# Design review: a minibinder for a DUF5615 family PIN-like protein

The target is a DUF5615 family PIN-like protein from Truepera sp.

Target sequence: MKFLTDEHIPPALLRGLLRERPKLDIAEVRKAGLVGKPDPLILERAAAEGRILITRDVSTMPDYAYARVKAGLPMPGVFIWRRKASIGEVLASLLLITAVSQEEEWDQQVIYVPLD

Starting binder: MSSKLKAALKFKKELRKFIDDLDEEDELVKNYALYDLVKVLIQSDLYDEFLSLSDEEKKEIVKEAVEEIREYVKEYREEIEDDDDDEEEQ

A model of the two together, with the target as the first chain:
Amino acid sequence: MKFLTDEHIPPALLRGLLRERPKLDIAEVRKAGLVGKPDPLILERAAAEGRILITRDVSTMPDYAYARVKAGLPMPGVFIWRRKASIGEVLASLLLITAVSQEEEWDQQVIYVPLD
Amino acid sequence: MSSKLKAALKFKKELRKFIDDLDEEDELVKNYALYDLVKVLIQSDLYDEFLSLSDEEKKEIVKEAVEEIREYVKEYREEIEDDDDDEEEQ
């Protein structure tokens, strides 16, 4: 399962994910030269690399993701960090998702983490 | 959503009740124990068998998982504190 994280995802989340699942392929907006780029460009890069986007942008990213789906464009999935959710709640939810789901289940999907 | 993930989420809700009844107040320990127990039971196809147990048997299994996880989470908590602005809040 391949991810792209936006620049607001705390490094401790990435370390927790990799500690439990060391073979996860996680790219970072921060390291890919995408800091400050518009949401559509971030979604395009995620799609081009077959990555599920993990983001704290609850305000505008969902609408851009849905617009890609409506247009028939590739969108491997978007996981939105729920406002006020702790790092422990999000980490546990992502670890469960990676352990019991397949990457293809998230194609064209926008979900909020932690899962209820 | 796959049937495994649906089962995992249903199971998470069932197990959360038993975890919240324990004397453990550390939410990171509780969340991690919940993840680990659900993962193990789903990957070994034992979740239906677990659901058929009595509440006392379920509680004992959850208690053992929480006890095992305390030491494991201690190391991760240090990582969070060392270089992060972990926001506890809600």

Every structure here, and every verdict on whether a change helps, hurts or leaves binding alone, is computed rather than measured.

## Binder helix 2 and the residues facing the target's N-terminal region

The first candidate is S2→Y + Y35→W + I80→Y. In the starting design, which serves as the current lead, S2 hydrogen-bonds to target E105, Y35 lies against target A92, L95 and L96, and I80 rests on target I87. This binder is predicted to be a far weaker hit than the current lead. It cannot be placed reliably on the target. Each new side chain is bulkier, so crowding is plausible, but no single change can be blamed.

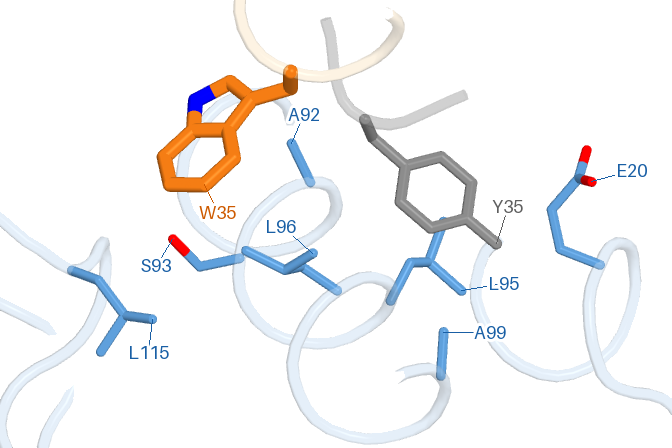
Y35→W near target A92, L95 and L96, with the old side chain in gray, the new one in orange and target residues in blue. Only one of the repeated predictions is pictured each time, with dashes for its possible hydrogen bonds; only those that persist from model to model count as bonds in the text.

D84→N alters a binder residue that only grazes target P10 and I87. If tested, it should come out level with the current lead, and it is not adopted. The asparagine makes no lasting contact, and the lost charge seems to matter little here.

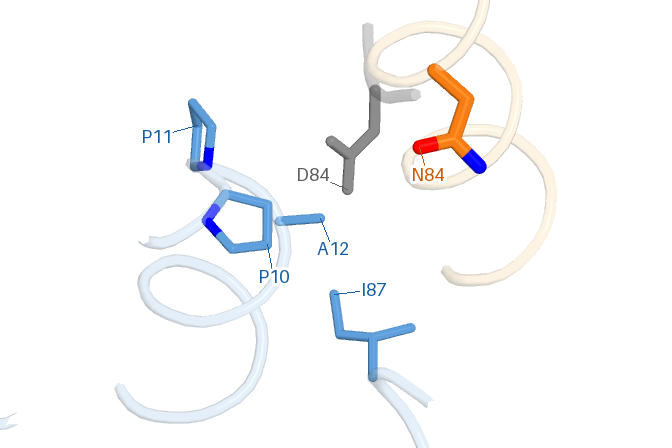
D84→N beside target P10, P11, A12 and I87.

I42→L swaps a side chain in marginal contact with target V100. It is predicted to make binding no different, so I42 stays. Leucine is just as peripheral, which probably explains the tie. Binder K39 gains a salt bridge to target E20, with no net benefit.

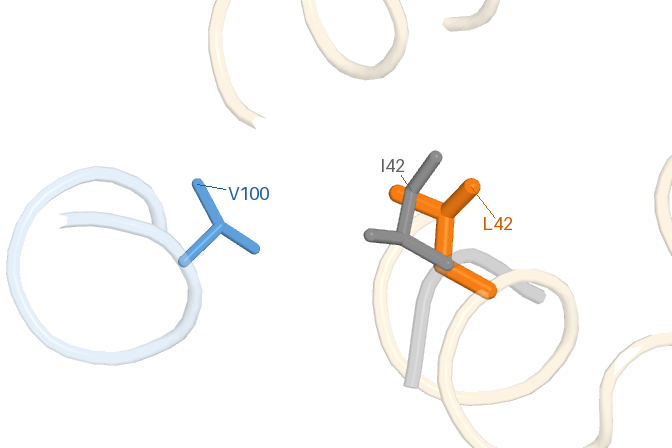
I42→L beside target V100.

Y72→H replaces a binder tyrosine that hydrogen-bonds to target E20. It yields a binder expected to grip about as firmly as the current lead, which stays in place. Histidine keeps the bond, suggesting that either polar ring can fill this role.

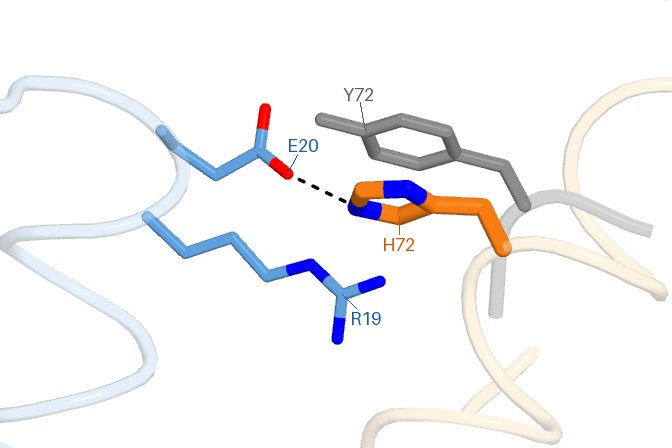
Y72→H near target R19 and E20.

## Binder helix 1 and the patch around target V100

In A8→M + Q43→Y + E79→Q, the original A8 sits against target L96, Q43 brushes target A99, and E79 holds target R19 by a salt bridge and target R15 by a backbone hydrogen bond. The result is a far weaker predicted hit than the current lead. No dependable binding arrangement emerges. Added bulk and the lost charge pair are both possible causes.

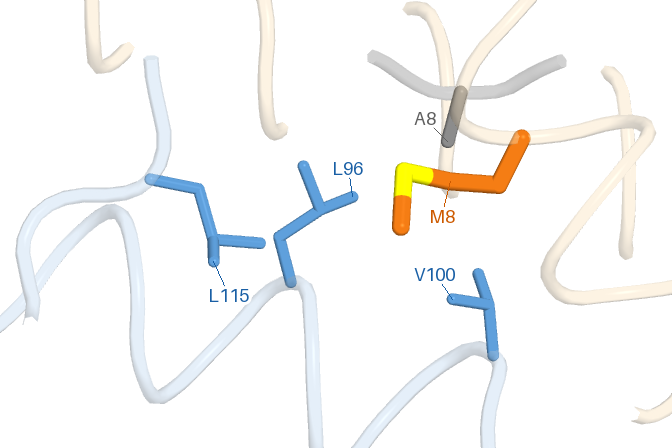
A8→M among target L96, V100 and L115.

S2→R + A8→I + D86→Y changes the binder's serine at target E105, its alanine at target L96 and an aspartate with no regular partner. If tested, it should finish behind the current lead. I8 reaches target L96 and V100, and Y86 meets target P10 and P11, but R2 does not engage the target. The binder also moves: L5 leaves target V100, and Y76 loses target A12 and L91 while gaining target R19. The new contacts apparently fail to repay these losses.

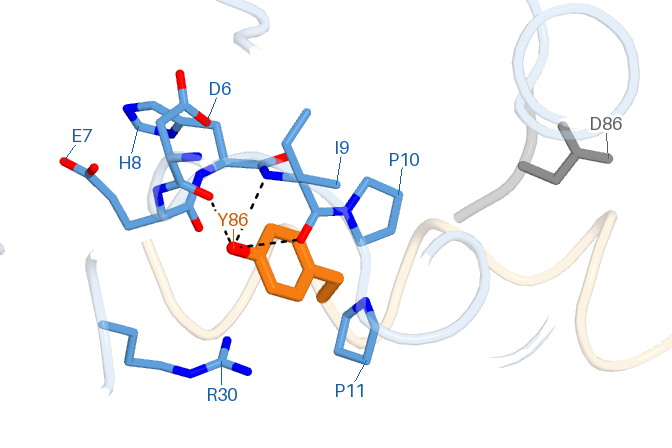
D86→Y near target H8, P10 and P11, with the old binder laid onto the new pose.

L5→K changes a binder leucine nestled among target V100, W106 and L115. It makes predicted binding much weaker, and the binder no longer finds a convincing position. The likely reason is the cost of burying a charge among nonpolar side chains. Because the change comes alone, it is good evidence that this site wants a hydrophobic residue.

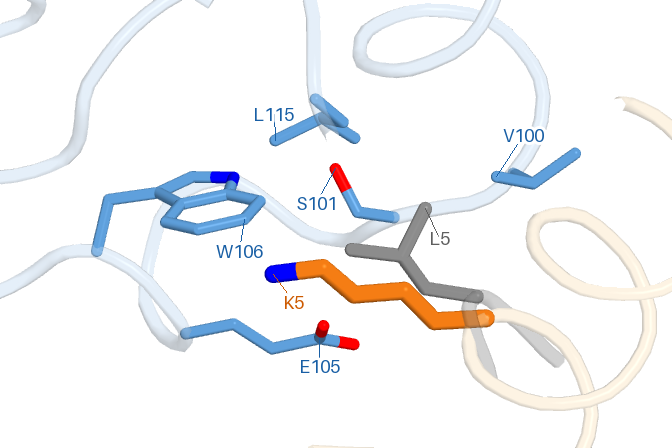
L5→K among target V100, E105, W106 and L115.

## The contacts at target R19, L115 and E89

L22→A + D36→F + Y72→W combines two binder positions that sit clear of the target with the tyrosine bonded to target E20. It yields a binder predicted to grip more firmly, and becomes the current lead. W72 lies against target R19, while A22 and F36 stay out of contact. Binder Y35 now touches and hydrogen-bonds to target E20, and K39 forms a salt bridge with it, although Y32 no longer packs against it. A broad indole suits an arginine neighbour, but the gain belongs to the whole set.

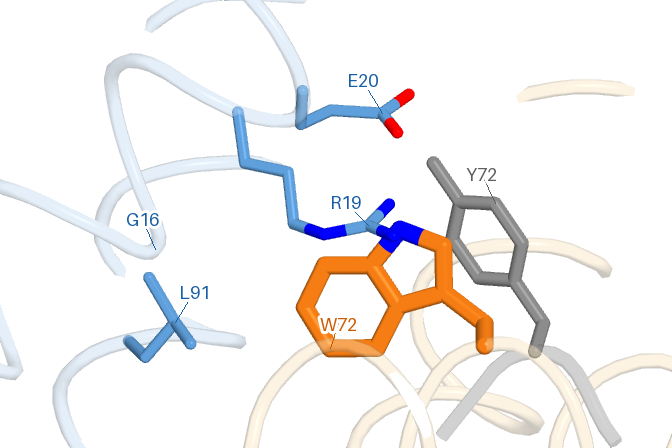
Y72→W near target G16, R19, E20 and L91.

In L5→M + K12→R + D85→L, the outgoing L5 contacts target V100, W106 and L115, K12 hydrogen-bonds to the backbone of target L115, and D85 has no partner. This binder is a stronger predicted hit and takes over as the current lead. M5 spreads across target L96, I97, V100 and W106, and R12 bonds to the backbones of target L115 and D116. L85 stays unengaged, and binder A8 slips off target L96. Methionine's flexibility and arginine's extra donors may both help, though neither is tried alone.

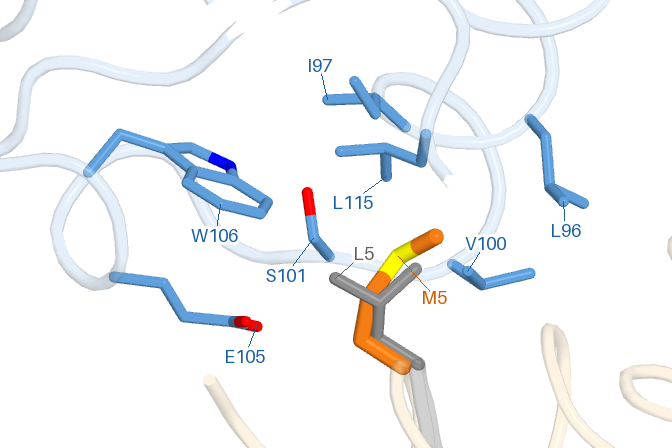
L5→M among target L96, I97, V100, W106 and L115.

L9→F + R12→V + E75→V alters the binder leucine against target L115, the arginine bonded to the target's C-terminal backbone and a glutamate paired with target R19. If tested, it should fall far behind the current lead. F9 and V12 make only glancing contacts, and V75 makes none that persist. The binder reseats, with Y32 losing target E20 and L95. Valine can supply neither the side-chain hydrogen bonds nor the salt bridge, which probably contributes.

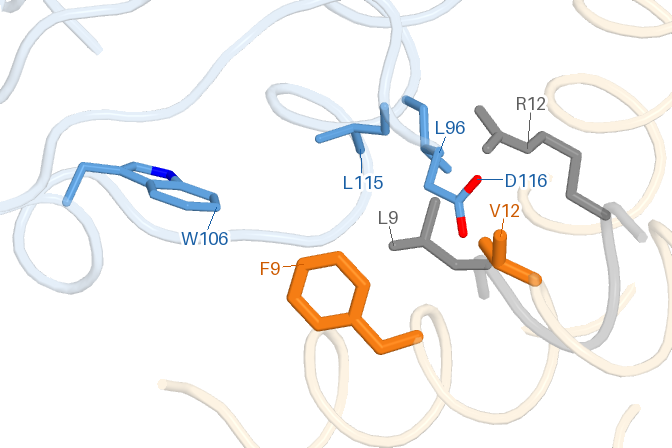
L9→F + R12→V near target L96, W106, L115 and D116.

In A8→E + N31→D + E89→I, binder A8 grazes target V100, binder N31 lies against target G88 and E89, and the binder's own E89 is free of the target. The set makes predicted binding much weaker, leaving no trustworthy model of the complex. D31 would put an acid beside target E89, and E8 would put one beside a nonpolar patch. Either could be costly.

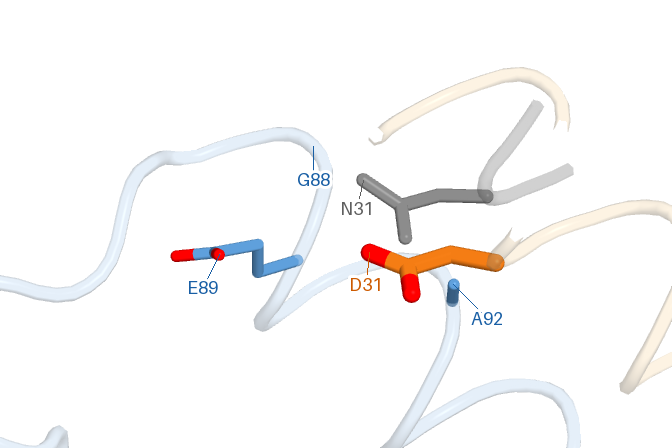
N31→D beside target G88, E89 and A92.

## Binder helices 4 and 5

E88→I replaces a binder glutamate that has no consistent contact with the target. It yields a binder expected to grip more firmly, and is carried forward as the current lead. The new isoleucine rests against target I87. With no other change involved, the likely explanation is that it covers a nonpolar spot that glutamate left unused.

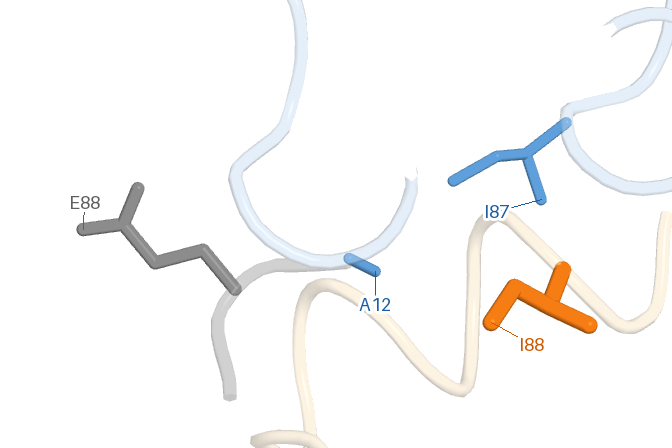
E88→I near target A12 and I87, with the old binder laid onto the new pose.

L9→V + E75→Y + Y76→F changes the binder's contact with target L115, a salt bridge to target R19, and a tyrosine that bonds to the backbone of target A12 while lying against target G16, R19 and L91. The candidate is a far weaker predicted hit than the current lead. V9 scarcely reaches target L115, Y75 is unengaged, and F76 keeps only target R19. Binder Y32 and Y35 also lose their bonds to target E20. The missing hydroxyl at 76 and charge at 75 may together loosen this side of the interface.

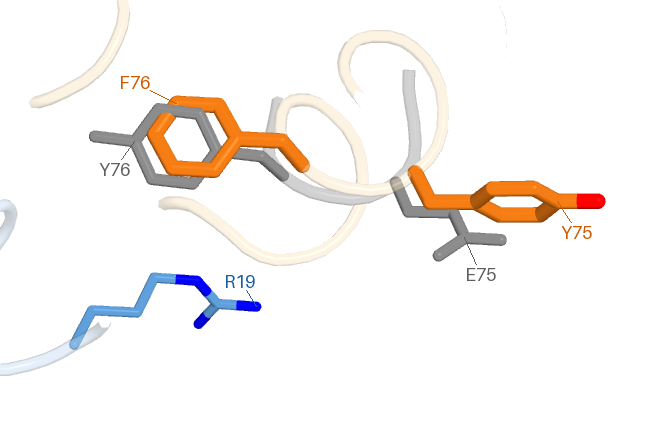
Y76→F + E75→Y beside target R19, with the old binder laid onto the new pose.

In I80→Y + E81→Y + E87→D, binder I80 now contacts target A12 and R15, E81 has no partner, and E87 lies against target P10 and pairs with target R56. If tested, this candidate should trail the current lead by a wide margin. Y80 retains only target A12, Y81 finds nothing, and D87 loses the salt bridge. Aspartate may be too short to reach, although tyrosine at 80 also appeared in the poorly faring first candidate.

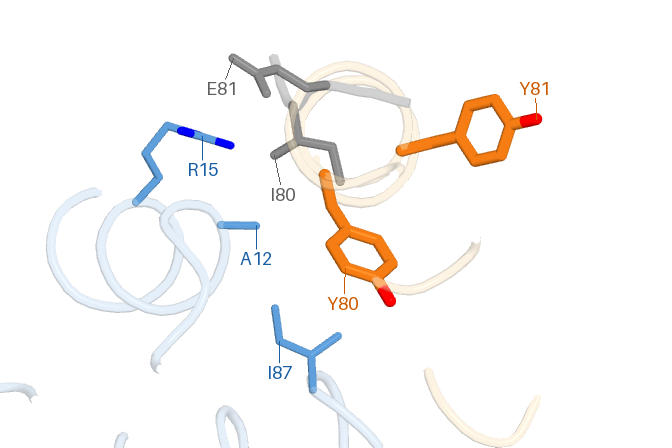
I80→Y + E81→Y near target A12, R15 and I87.

## Polar contacts across the interface

S2→D changes the binder serine that hydrogen-bonds to target E105 through both backbone and side chain. It makes predicted binding much weaker. The backbone bond survives, but the side-chain bond gives way to two neighbouring negative charges. Binder M5 also loses target L96 and V100. Repulsion probably contributes, though the earlier R2 did not engage target E105, so an opposite charge is no assured remedy.

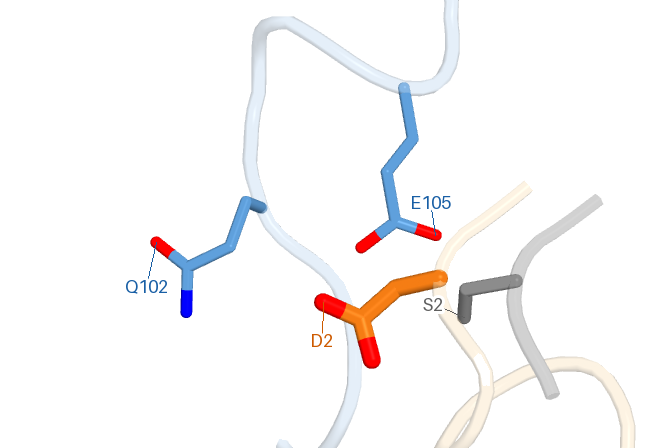
S2→D near target Q102 and E105.

L9→Q + R12→K + E87→P alters two binder residues at target L115 and the glutamate at target P10 and R56. It yields a binder predicted to grip far less firmly than the current lead. Q9 still touches target L115 and K12 keeps the backbone bond, but P87 loses both partners. Binder M1 also leaves target W106. The lost salt bridge and a proline in a helix are plausible causes, as is a polar side chain at 9.

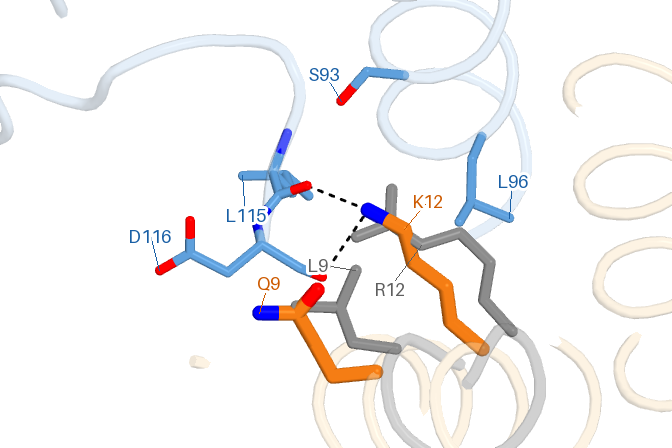
R12→K + L9→Q near target L96, L115 and D116.

K39→V replaces a binder lysine that pairs with target E20 and lies against target A99. This binder is a weaker predicted hit than the current lead. Valine keeps the contact with target A99 but cannot form the salt bridge. That suggests the charge pair is useful in this design, even though its appearance alongside I42→L brought no gain.

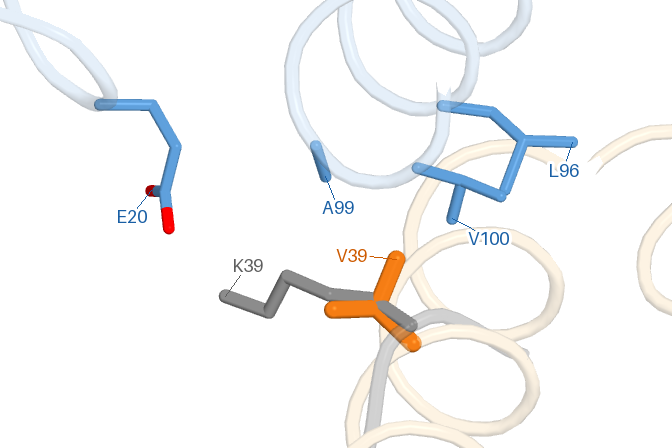
K39→V near target E20, A99 and V100.

In L28→V + Y76→A + Q90→L, binder L28 and Q90 skim target G88 and S86 respectively, while Y76 spans target A12, G16, R19 and L91. If tested, it should land well behind the current lead. V28 remains marginal, A76 and L90 do not hold the target, and the binder settles differently, with Y32 and Y35 losing their bonds to target E20. Removing the well-connected tyrosine is the likeliest cause, though it is not isolated.

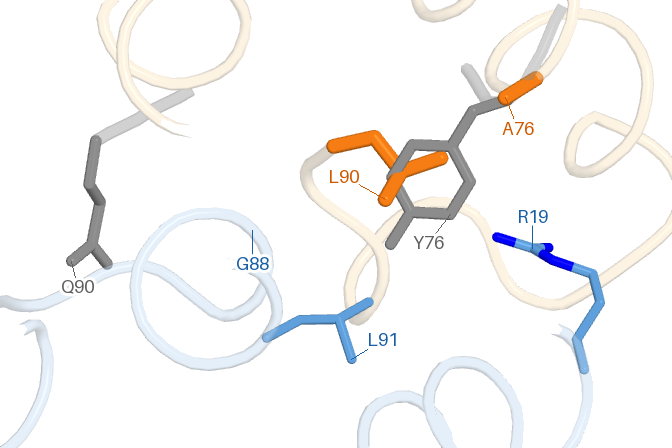
Y76→A + Q90→L near target R19, G88 and L91, with the old binder laid onto the new pose.

## The whole interface

The best design overall carries L5→M + K12→R + L22→A + D36→F + Y72→W + D85→L + E88→I. It is predicted to bind far better than the starting design, and its interface is modelled with confidence.

Final binder: MSSKMKAALKFRKELRKFIDDADEEDELVKNYALYFLVKVLIQSDLYDEFLSLSDEEKKEIVKEAVEEIREWVKEYREEIEDDDLDEIEQ

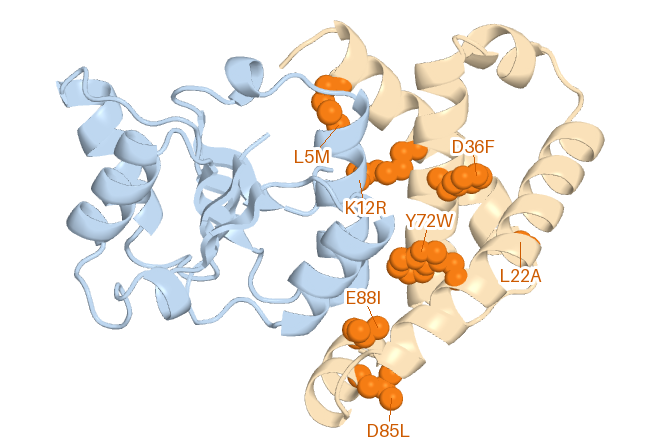
The final complex, with the target in pale blue, the binder in pale orange and the side chains that differ from the start as orange spheres.

The predictions favor hydrophobic coverage of target L96, I97, V100, W106 and L115, supplied by binder M5, A8, L9 and V38. Binder Y35 extends that coverage over target A92 and L95, and I88 covers target I87. Single changes support a nonpolar side chain at both 5 and 88.

Around these contacts, the predictions favor well-matched polar partners. Target E105 suits a small neutral donor at binder position 2. Target E20 takes hydrogen bonds from binder Y32 and Y35 and a salt bridge from K39. Target R19 is met by binder W72, Y76 and the glutamates at 75 and 79, with Y76 also bonding to the backbone of target A12. Binder R12 bonds to the backbone of target L115, and binder E87 reaches target R56. Among these, only positions 2 and 39 are probed by single changes that remove a contact, so the rest are less certain.

The clearest things to avoid are lysine at binder position 5, aspartate at 2 and loss of the positive charge at 39. Combined changes also argue, more tentatively, against acids at 8 or 31, extra bulk at 8 or 80, and replacing binder L9, E75, Y76 or E87.